A nanobody against phloem sap 13 kDa protein 1

A tryptophan on a surface loop marks the site where this nanobody is modelled against its target, phloem sap 13 kDa protein 1 of flowering plants.

The target sequence is: MGQLFSSPAADEGNSPVVAIHSENAWNDHWKSHKDSSKLMVIDFSASWCGPCRFIEPAFKAMAAKYTDVVFVKIDVDELSEVAQQWQVQAMPTFVLVKGGSEVGRVVGAKKDELEKKIEQLRA

The starting nanobody is: EVQLVESGGGLVQPGGSLTLSCAASGFGSRIISGAWYRQAPGKKRELVAGVIVPDDTKYMDSVKGRFTISRDNAKNSVYLQMNSLRAEDTAVYYCAANGPFDPDKIYWGQGTLVTVSS

Backbone model:
């Protein structure tokens, strides 16, 4: 069954990336963020998306590096209504949010562009 | 021009089989990843199966063991073998893919209808 090493535990292991799997969990997380001054970066991705796979190690590394930033992962096929609400049309799409408002967006697996935006916006 | 063309849909009795094909043209090189989605009347489009390079596959629970997604790199094509078809599999099936030139872009086909009925 592969539950030991290929299960959802890989999404929640030592990574500070918060994987959200239900609309209720998203709504709770969103409420918490709206009261925070921290930058939040949302990785909208699909399980079959090759570019999403390729950037994932860099995204996890950024989450470990920028501990003052909240990193979230949402599967667009699991939470399709949330992805639609944020008008996600390409994968991966990274939406940067501060104080309940979108402050930036990176479309595609552009790790250097994403990191530059995080550094600019996390202050 | 970048194009995905689905084929292989049709009318089939329960328990039957169909092979859907998705041929890619204008991608220049091989498809990095591909997926099949389906949409039944009045329902949301849902992921059925996906494959990425190397041939790592994912399936929705209700089709596991019955459907197989595969790629043919030489033909730049993605296939869905559907066995043991059920009435609930009736839907328009859409191919989706991304390629190496602009890997963040998702391309969609026009769809092929699969009807499972007695």
């Amino acid at each position: 069954m592969g539950q030991l090493f290929s299960s959802p535990a890989a999404d929640e292991g030592n990574s500070p990336v918060v994987a959200i799997h239900s609309e209720n969990a998203w709504n709770d997380h969103w409420k918490s963020h709206k009261d925070s001054s921290k930058l939040m970066v949302i990785d909208f991705s699909a399980s079959w998306c090759g570019p999403c796979r390729f950037i994932e190690p860099a995204f996890k590394a950024m989450a470990a590096k920028y501990t003052d930033v909240v990193f979230v992962k949402i599967d667009v096929d699991e939470l399709s209504e949330v992805a639609q609400q944020w008008q996600v049309q390409a994968m991966p799409t990274f939406v940067l949010v501060k104080g309940g408002s979108e402050v930036g967006r990176v479309v595609g697996a552009k790790k250097d562009e994403l990191e530059k935006k995080i550094e600019q916006l996390r202050a | 021009e970048v194009q995905l063309v689905e084929s292989g849909g049709g009318l089939v009795q329960p328990g039957g089989s169909l092979t859907l094909s998705c041929a890619a043209s204008g991608f220049g090189s091989r498809i990095i990843s591909g997926a099949w989605y389906r949409q039944a009347p009045g329902k949301k489009r849902e992921l059925v199966a996906g494959v990425i390079v190397p041939d790592d596959t994912k399936y929705m629970d209700s089709v596991k063991g019955r459907f197989t997604i595969s790629r043919d790199n030489a033909k730049n094509s993605v296939y869905l073998q559907m066995n043991s078809l059920r009435a609930e599999d009736t839907a328009v099936y859409y191919c989706a893919a991304n390629g190496p030139f602009d890997p963040d872009k998702i391309y969609w086909g026009q769809g092929t209808l699969v009807t499972v009925s007695s």

Numbering runs sequentially along each chain rather than following an antibody scheme. The tryptophan is target Trp48, and the binder meets it with both CDR and framework residues. All structures and binding changes here are computed from predicted interfaces, and none is measured. Each step makes one replacement in the current lead, initially the starting nanobody.

The first step is S33V in CDR1, where binder Ser33 rests against target Trp48 and hydrogen bonds to its backbone. Predicted binding is greatly reduced. The variant cannot be placed on the target with confidence, probably because valine lacks the bonding hydroxyl and adds a branch in a tight space.

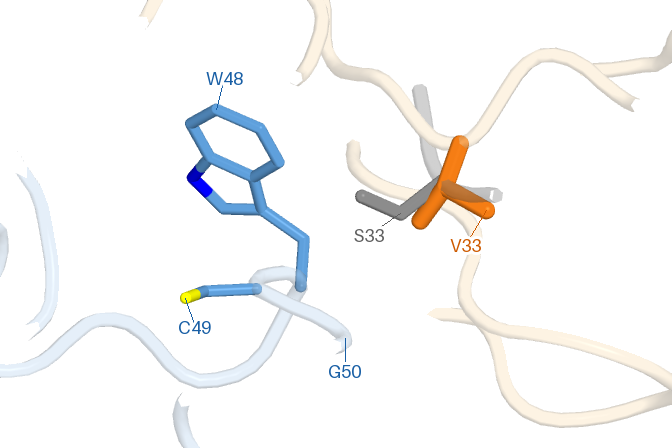
S33V beside target Trp48, Cys49 and Gly50, with the old side chain gray, the new one orange and target residues blue. These views use one predicted model apiece and draw its polar contacts as dashes; the description keeps to bonds found in a majority of the models.

K58H changes a CDR2 lysine that lies against target Ser47. Predicted binding is essentially unchanged, and the lead keeps lysine. Histidine makes the same contact, which suggests that a long, charged side chain is not required here.

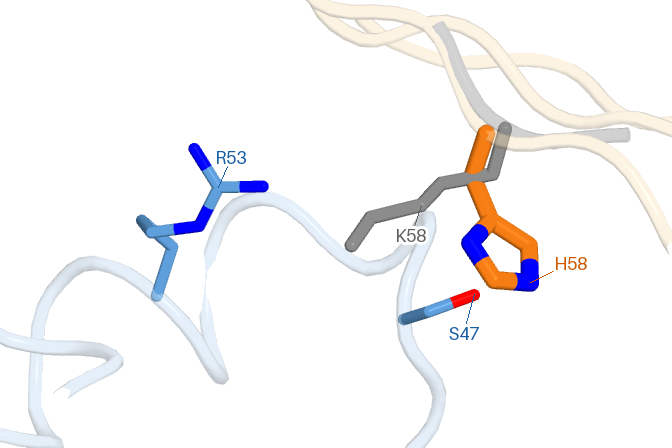
K58H with target Ser47 and Arg53.

Next comes A35K, at a CDR1 alanine whose methyl group meets target Trp48. The predicted effect is strongly negative. No reliable bound arrangement emerges, and lysine is probably too long and too charged to sit beside the indole ring.

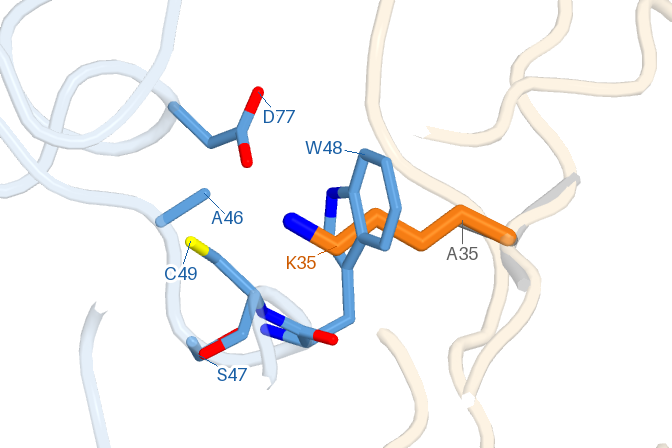
A35K laid onto the earlier pose, near target Ser47, Trp48 and Asp77.

Binder Gly34, which only grazes target Trp48, becomes serine in G34S. The predicted effect is neutral, so glycine stays. Serine has equally little contact with the target and seems to fit without contributing.

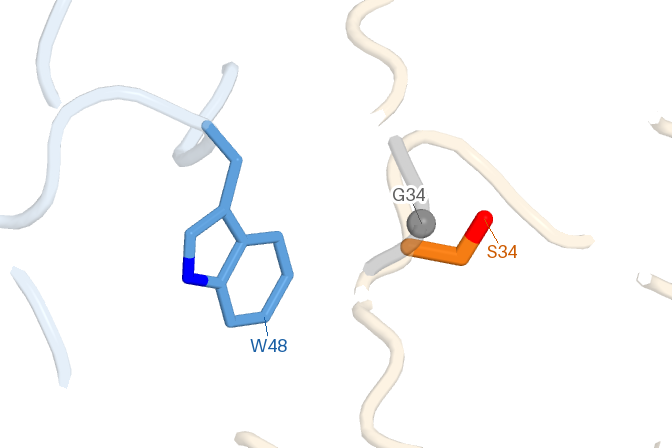
G34S beside target Trp48.

In CDR2, I52L replaces an isoleucine that contacts target Trp48 and Arg53. Expected affinity is about the same, and isoleucine is retained. Leucine keeps Arg53 and touches target Gly50 instead of Trp48, apparently an even trade.

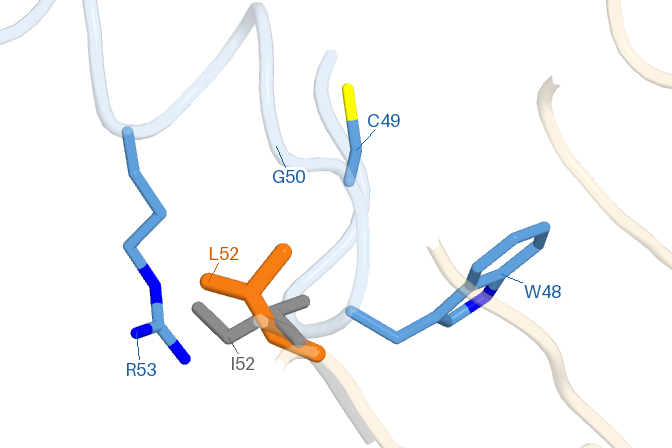
I52L with target Trp48, Gly50 and Arg53.

S33W returns to the binder serine that bonds to the backbone of target Trp48. This replacement is expected to reduce affinity. The position of the nanobody becomes uncertain, as it did with valine. Both substitutes are larger than serine and lack its hydroxyl, so crowding, the missing bond or both could be responsible.

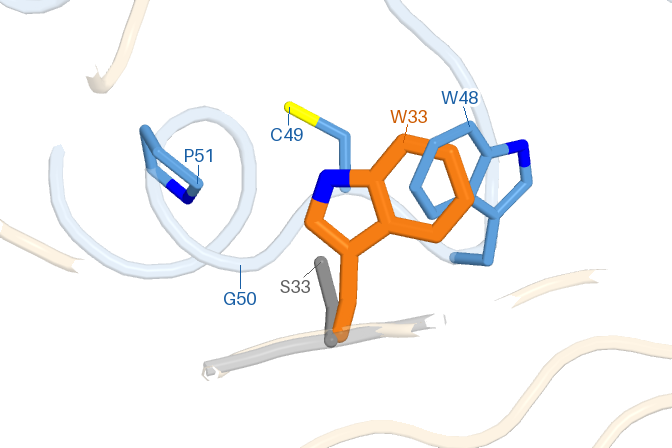
S33W laid onto the earlier pose, with target Trp48 through Pro51.

In CDR3, N98Q adds a methylene group to an asparagine that touches target Pro51. Predicted binding is greatly improved, and the variant becomes the current lead. Gln98 lies against target Trp48, Cys49 and Pro51 and hydrogen bonds to the backbones of Gly50 and Met91, while binder Ile52 gains contact with Gly50. The extra length likely brings the amide to backbone groups that asparagine could not reach.

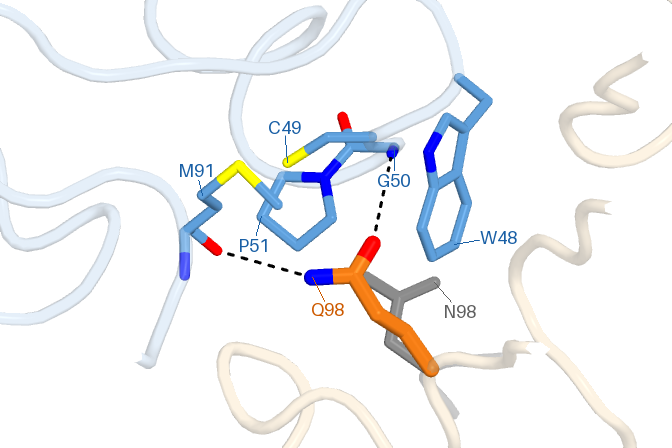
N98Q among target Trp48, Cys49, Gly50, Pro51 and Met91.

On this lead, I106L alters a CDR3 isoleucine set against target Trp48 and Met91. The predicted effect is negative. Leucine touches both residues, but binder Gln98 loses its bond to target Gly50. Moving the side-chain branch may disturb the local fit.

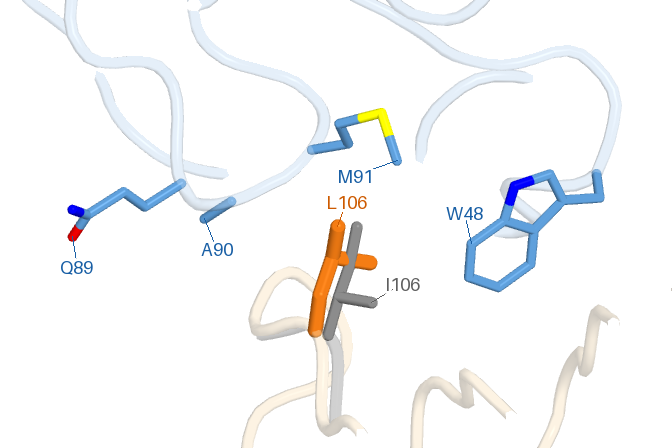
I106L with target Trp48, Gln89, Ala90 and Met91.

A35G removes the methyl group that binder Ala35 presents to target Trp48. Expected affinity falls sharply. Glycine hardly reaches the ring, binder Ile52 parts from target Arg53, and binder Gln98 loses its Cys49 contact and Gly50 bond. Taken with the lysine result, this suggests a small space that a methyl group fills well.

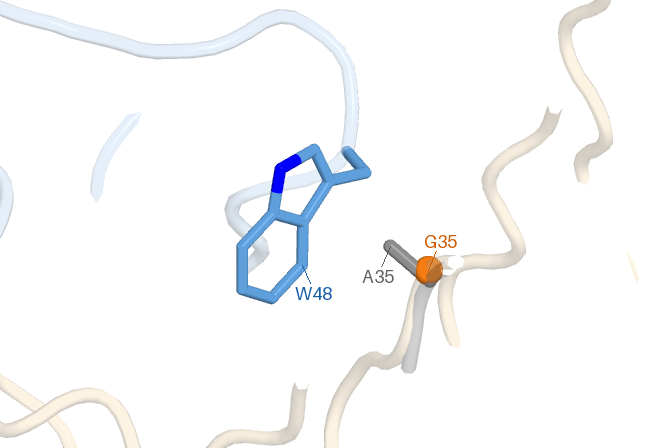
A35G beside target Trp48.

The next step, D56Y, replaces a CDR2 aspartate that forms a salt bridge with target Arg53. Predicted binding stays about level, and the lead keeps aspartate. Tyrosine leans on the arginine, and this packing may make up for the lost charge pair.

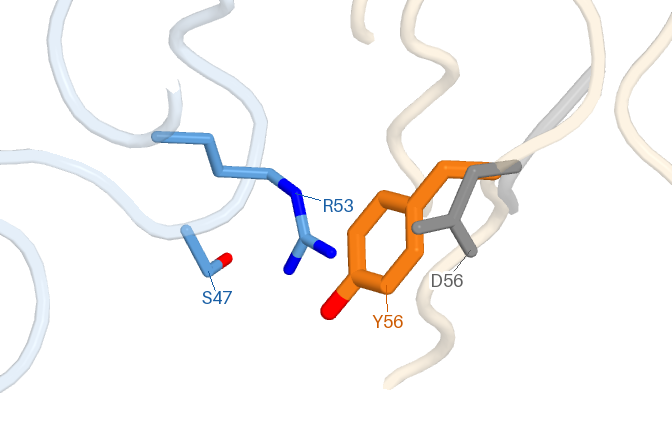
D56Y with target Ser47 and Arg53.

G34P puts proline at the CDR1 glycine that scarcely contacts target Trp48. It is expected to reduce affinity severely. No dependable complex is predicted. Since serine is tolerated here, the likely cause is proline's constrained backbone and missing amide hydrogen, which could displace binder Ser33 and Ala35 on either side.

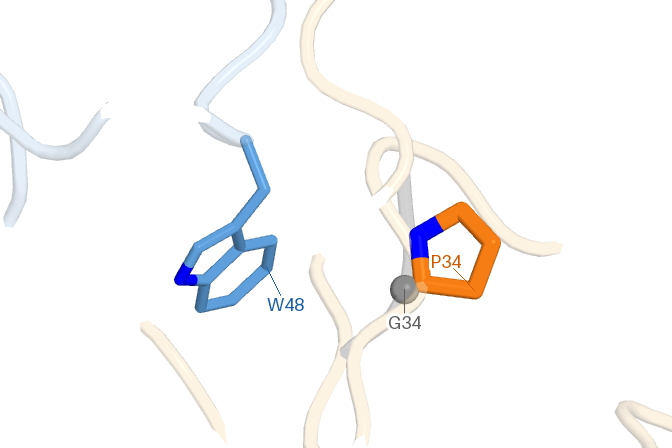
G34P laid onto the earlier pose, beside target Trp48.

D104S changes a CDR3 aspartate that, in the current lead, touches target Gly108 and shares a backbone-to-backbone hydrogen bond with target Met91. The predicted effect is positive, and serine is carried forward along with Gln98. The Met91 bond persists, while the Gly108 contact and the bond from binder Gln98 to target Gly50 disappear. These losses do not explain the gain, though there may be a benefit in removing a charge that has no evident partner.

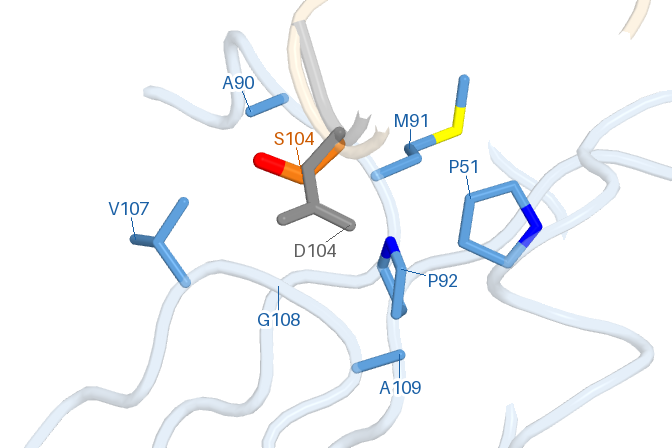
D104S near target Ala90, Met91, Val107 and Gly108.

With I106M, the binder isoleucine against target Trp48 and Met91 gives way to an unbranched side chain. Predicted binding is reduced. Methionine keeps the same partners, as leucine did, so the contacts alone offer no explanation. Isoleucine's stiffer shape, branched close to the backbone, may suit this surface better than either.

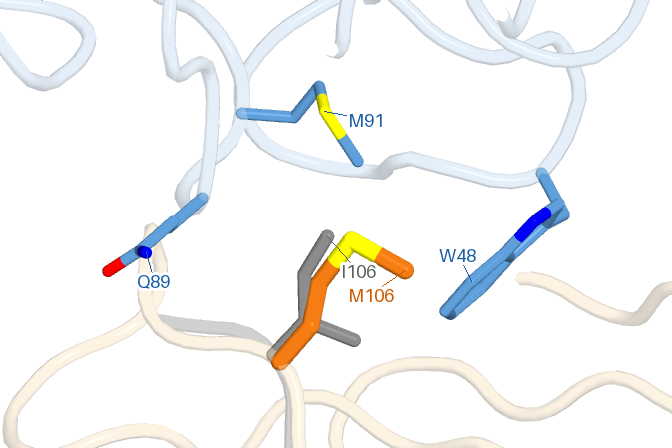
I106M with target Trp48, Gln89 and Met91.

A96D introduces a carboxylate at a CDR3 alanine that sits against target Trp48. A large loss of affinity is predicted. The nanobody shifts, leaving Asp96 just brushing target Met91. Binder Ser33 and Ala35 lose hold of Trp48, which now meets binder Asp56 and Lys58, and Gln98 regains its Gly50 bond. The cost of burying a charge against the indole probably drives this rearrangement.

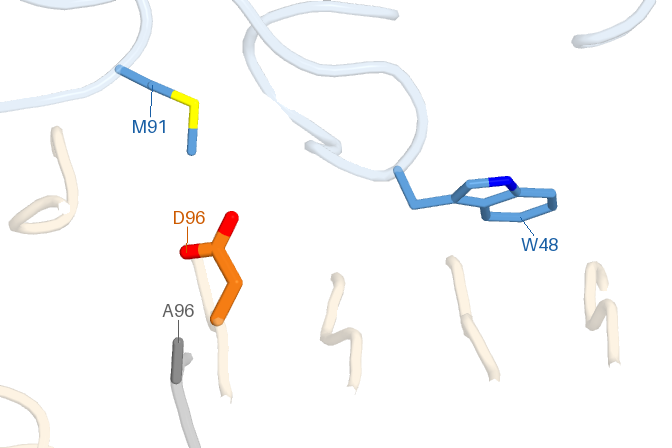
A96D with target Trp48 and Met91.

One position along, A97V enlarges a binder alanine with only marginal contact to target Trp48. Predicted binding is effectively unchanged, so alanine remains. Valine is just as peripheral, perhaps because this side chain points away from the ring.

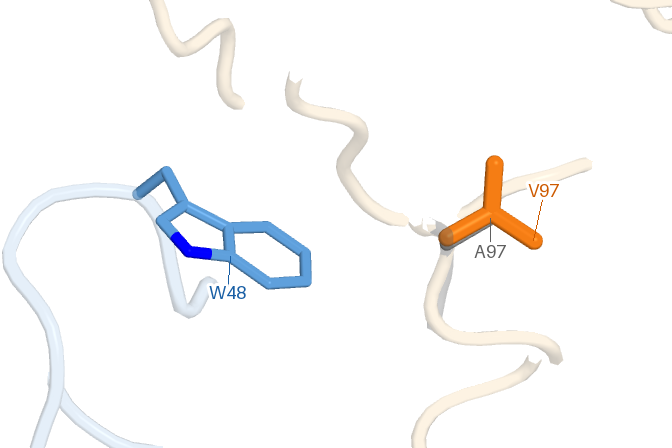
A97V beside target Trp48.

S104A takes the hydroxyl from binder Ser104, whose backbone bonds to that of target Met91. The replacement is expected to enhance affinity and joins the current lead. Alanine keeps the same bond, so the contacts do not account for the difference. The trend from aspartate through serine to alanine suggests that a small, less polar side chain is cheaper to shield from water here.

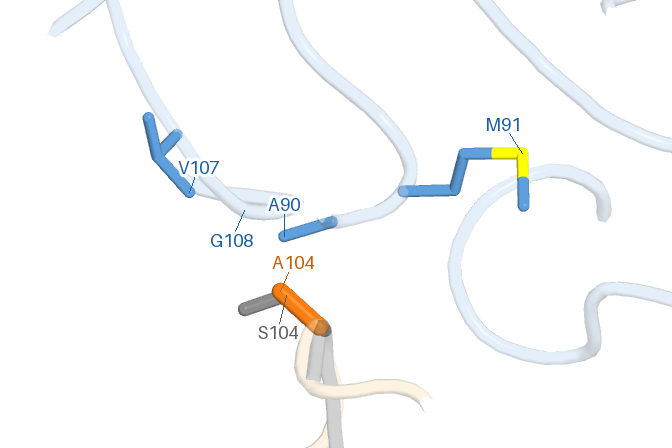
S104A with target Ala90, Met91, Val107 and Gly108.

The best design of the series carries N98Q and D104A, and its predicted binding is greatly improved over the start, with a confidently modelled interface. Its sequence is: EVQLVESGGGLVQPGGSLTLSCAASGFGSRIISGAWYRQAPGKKRELVAGVIVPDDTKYMDSVKGRFTISRDNAKNSVYLQMNSLRAEDTAVYYCAAQGPFDPAKIYWGQGTLVTVSS

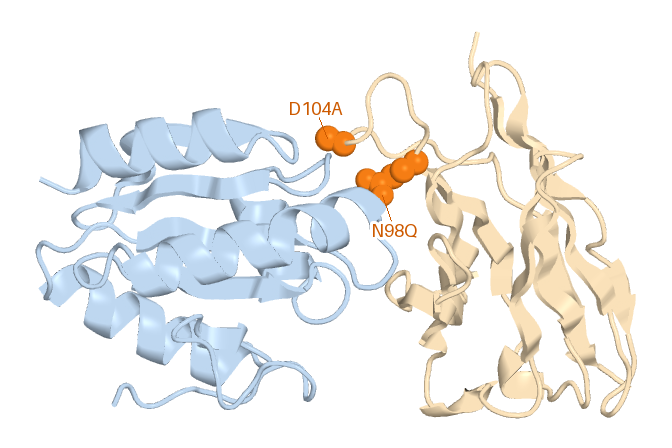
The whole final complex, with the target pale blue, the binder pale orange and the side chains changed by N98Q and D104A as orange spheres.

The predictions favor a binder that fits closely around target Trp48. Small binder residues line this pocket: serine at 33 for its bond to the tryptophan's backbone, and alanine at 35 and 96. Binder Ile52 and Ile106 add larger nonpolar surfaces, with isoleucine preferred over leucine or methionine at 106. Framework Tyr37 and Leu47 contact both Trp48 and Asp77 of the target, although no replacement tests them.

Near target Pro51 and Met91, the predictions favor glutamine at binder position 98, long enough to bond to the Met91 backbone, and a small nonpolar residue at 104, where the main chain does the bonding. Binder positions 52, 56, 58 and 97 each tolerate the alternative tried, without predicted gain. The changes to avoid are larger nonpolar residues at 33, proline at 34, glycine or lysine at 35, and aspartate at 96 or 104.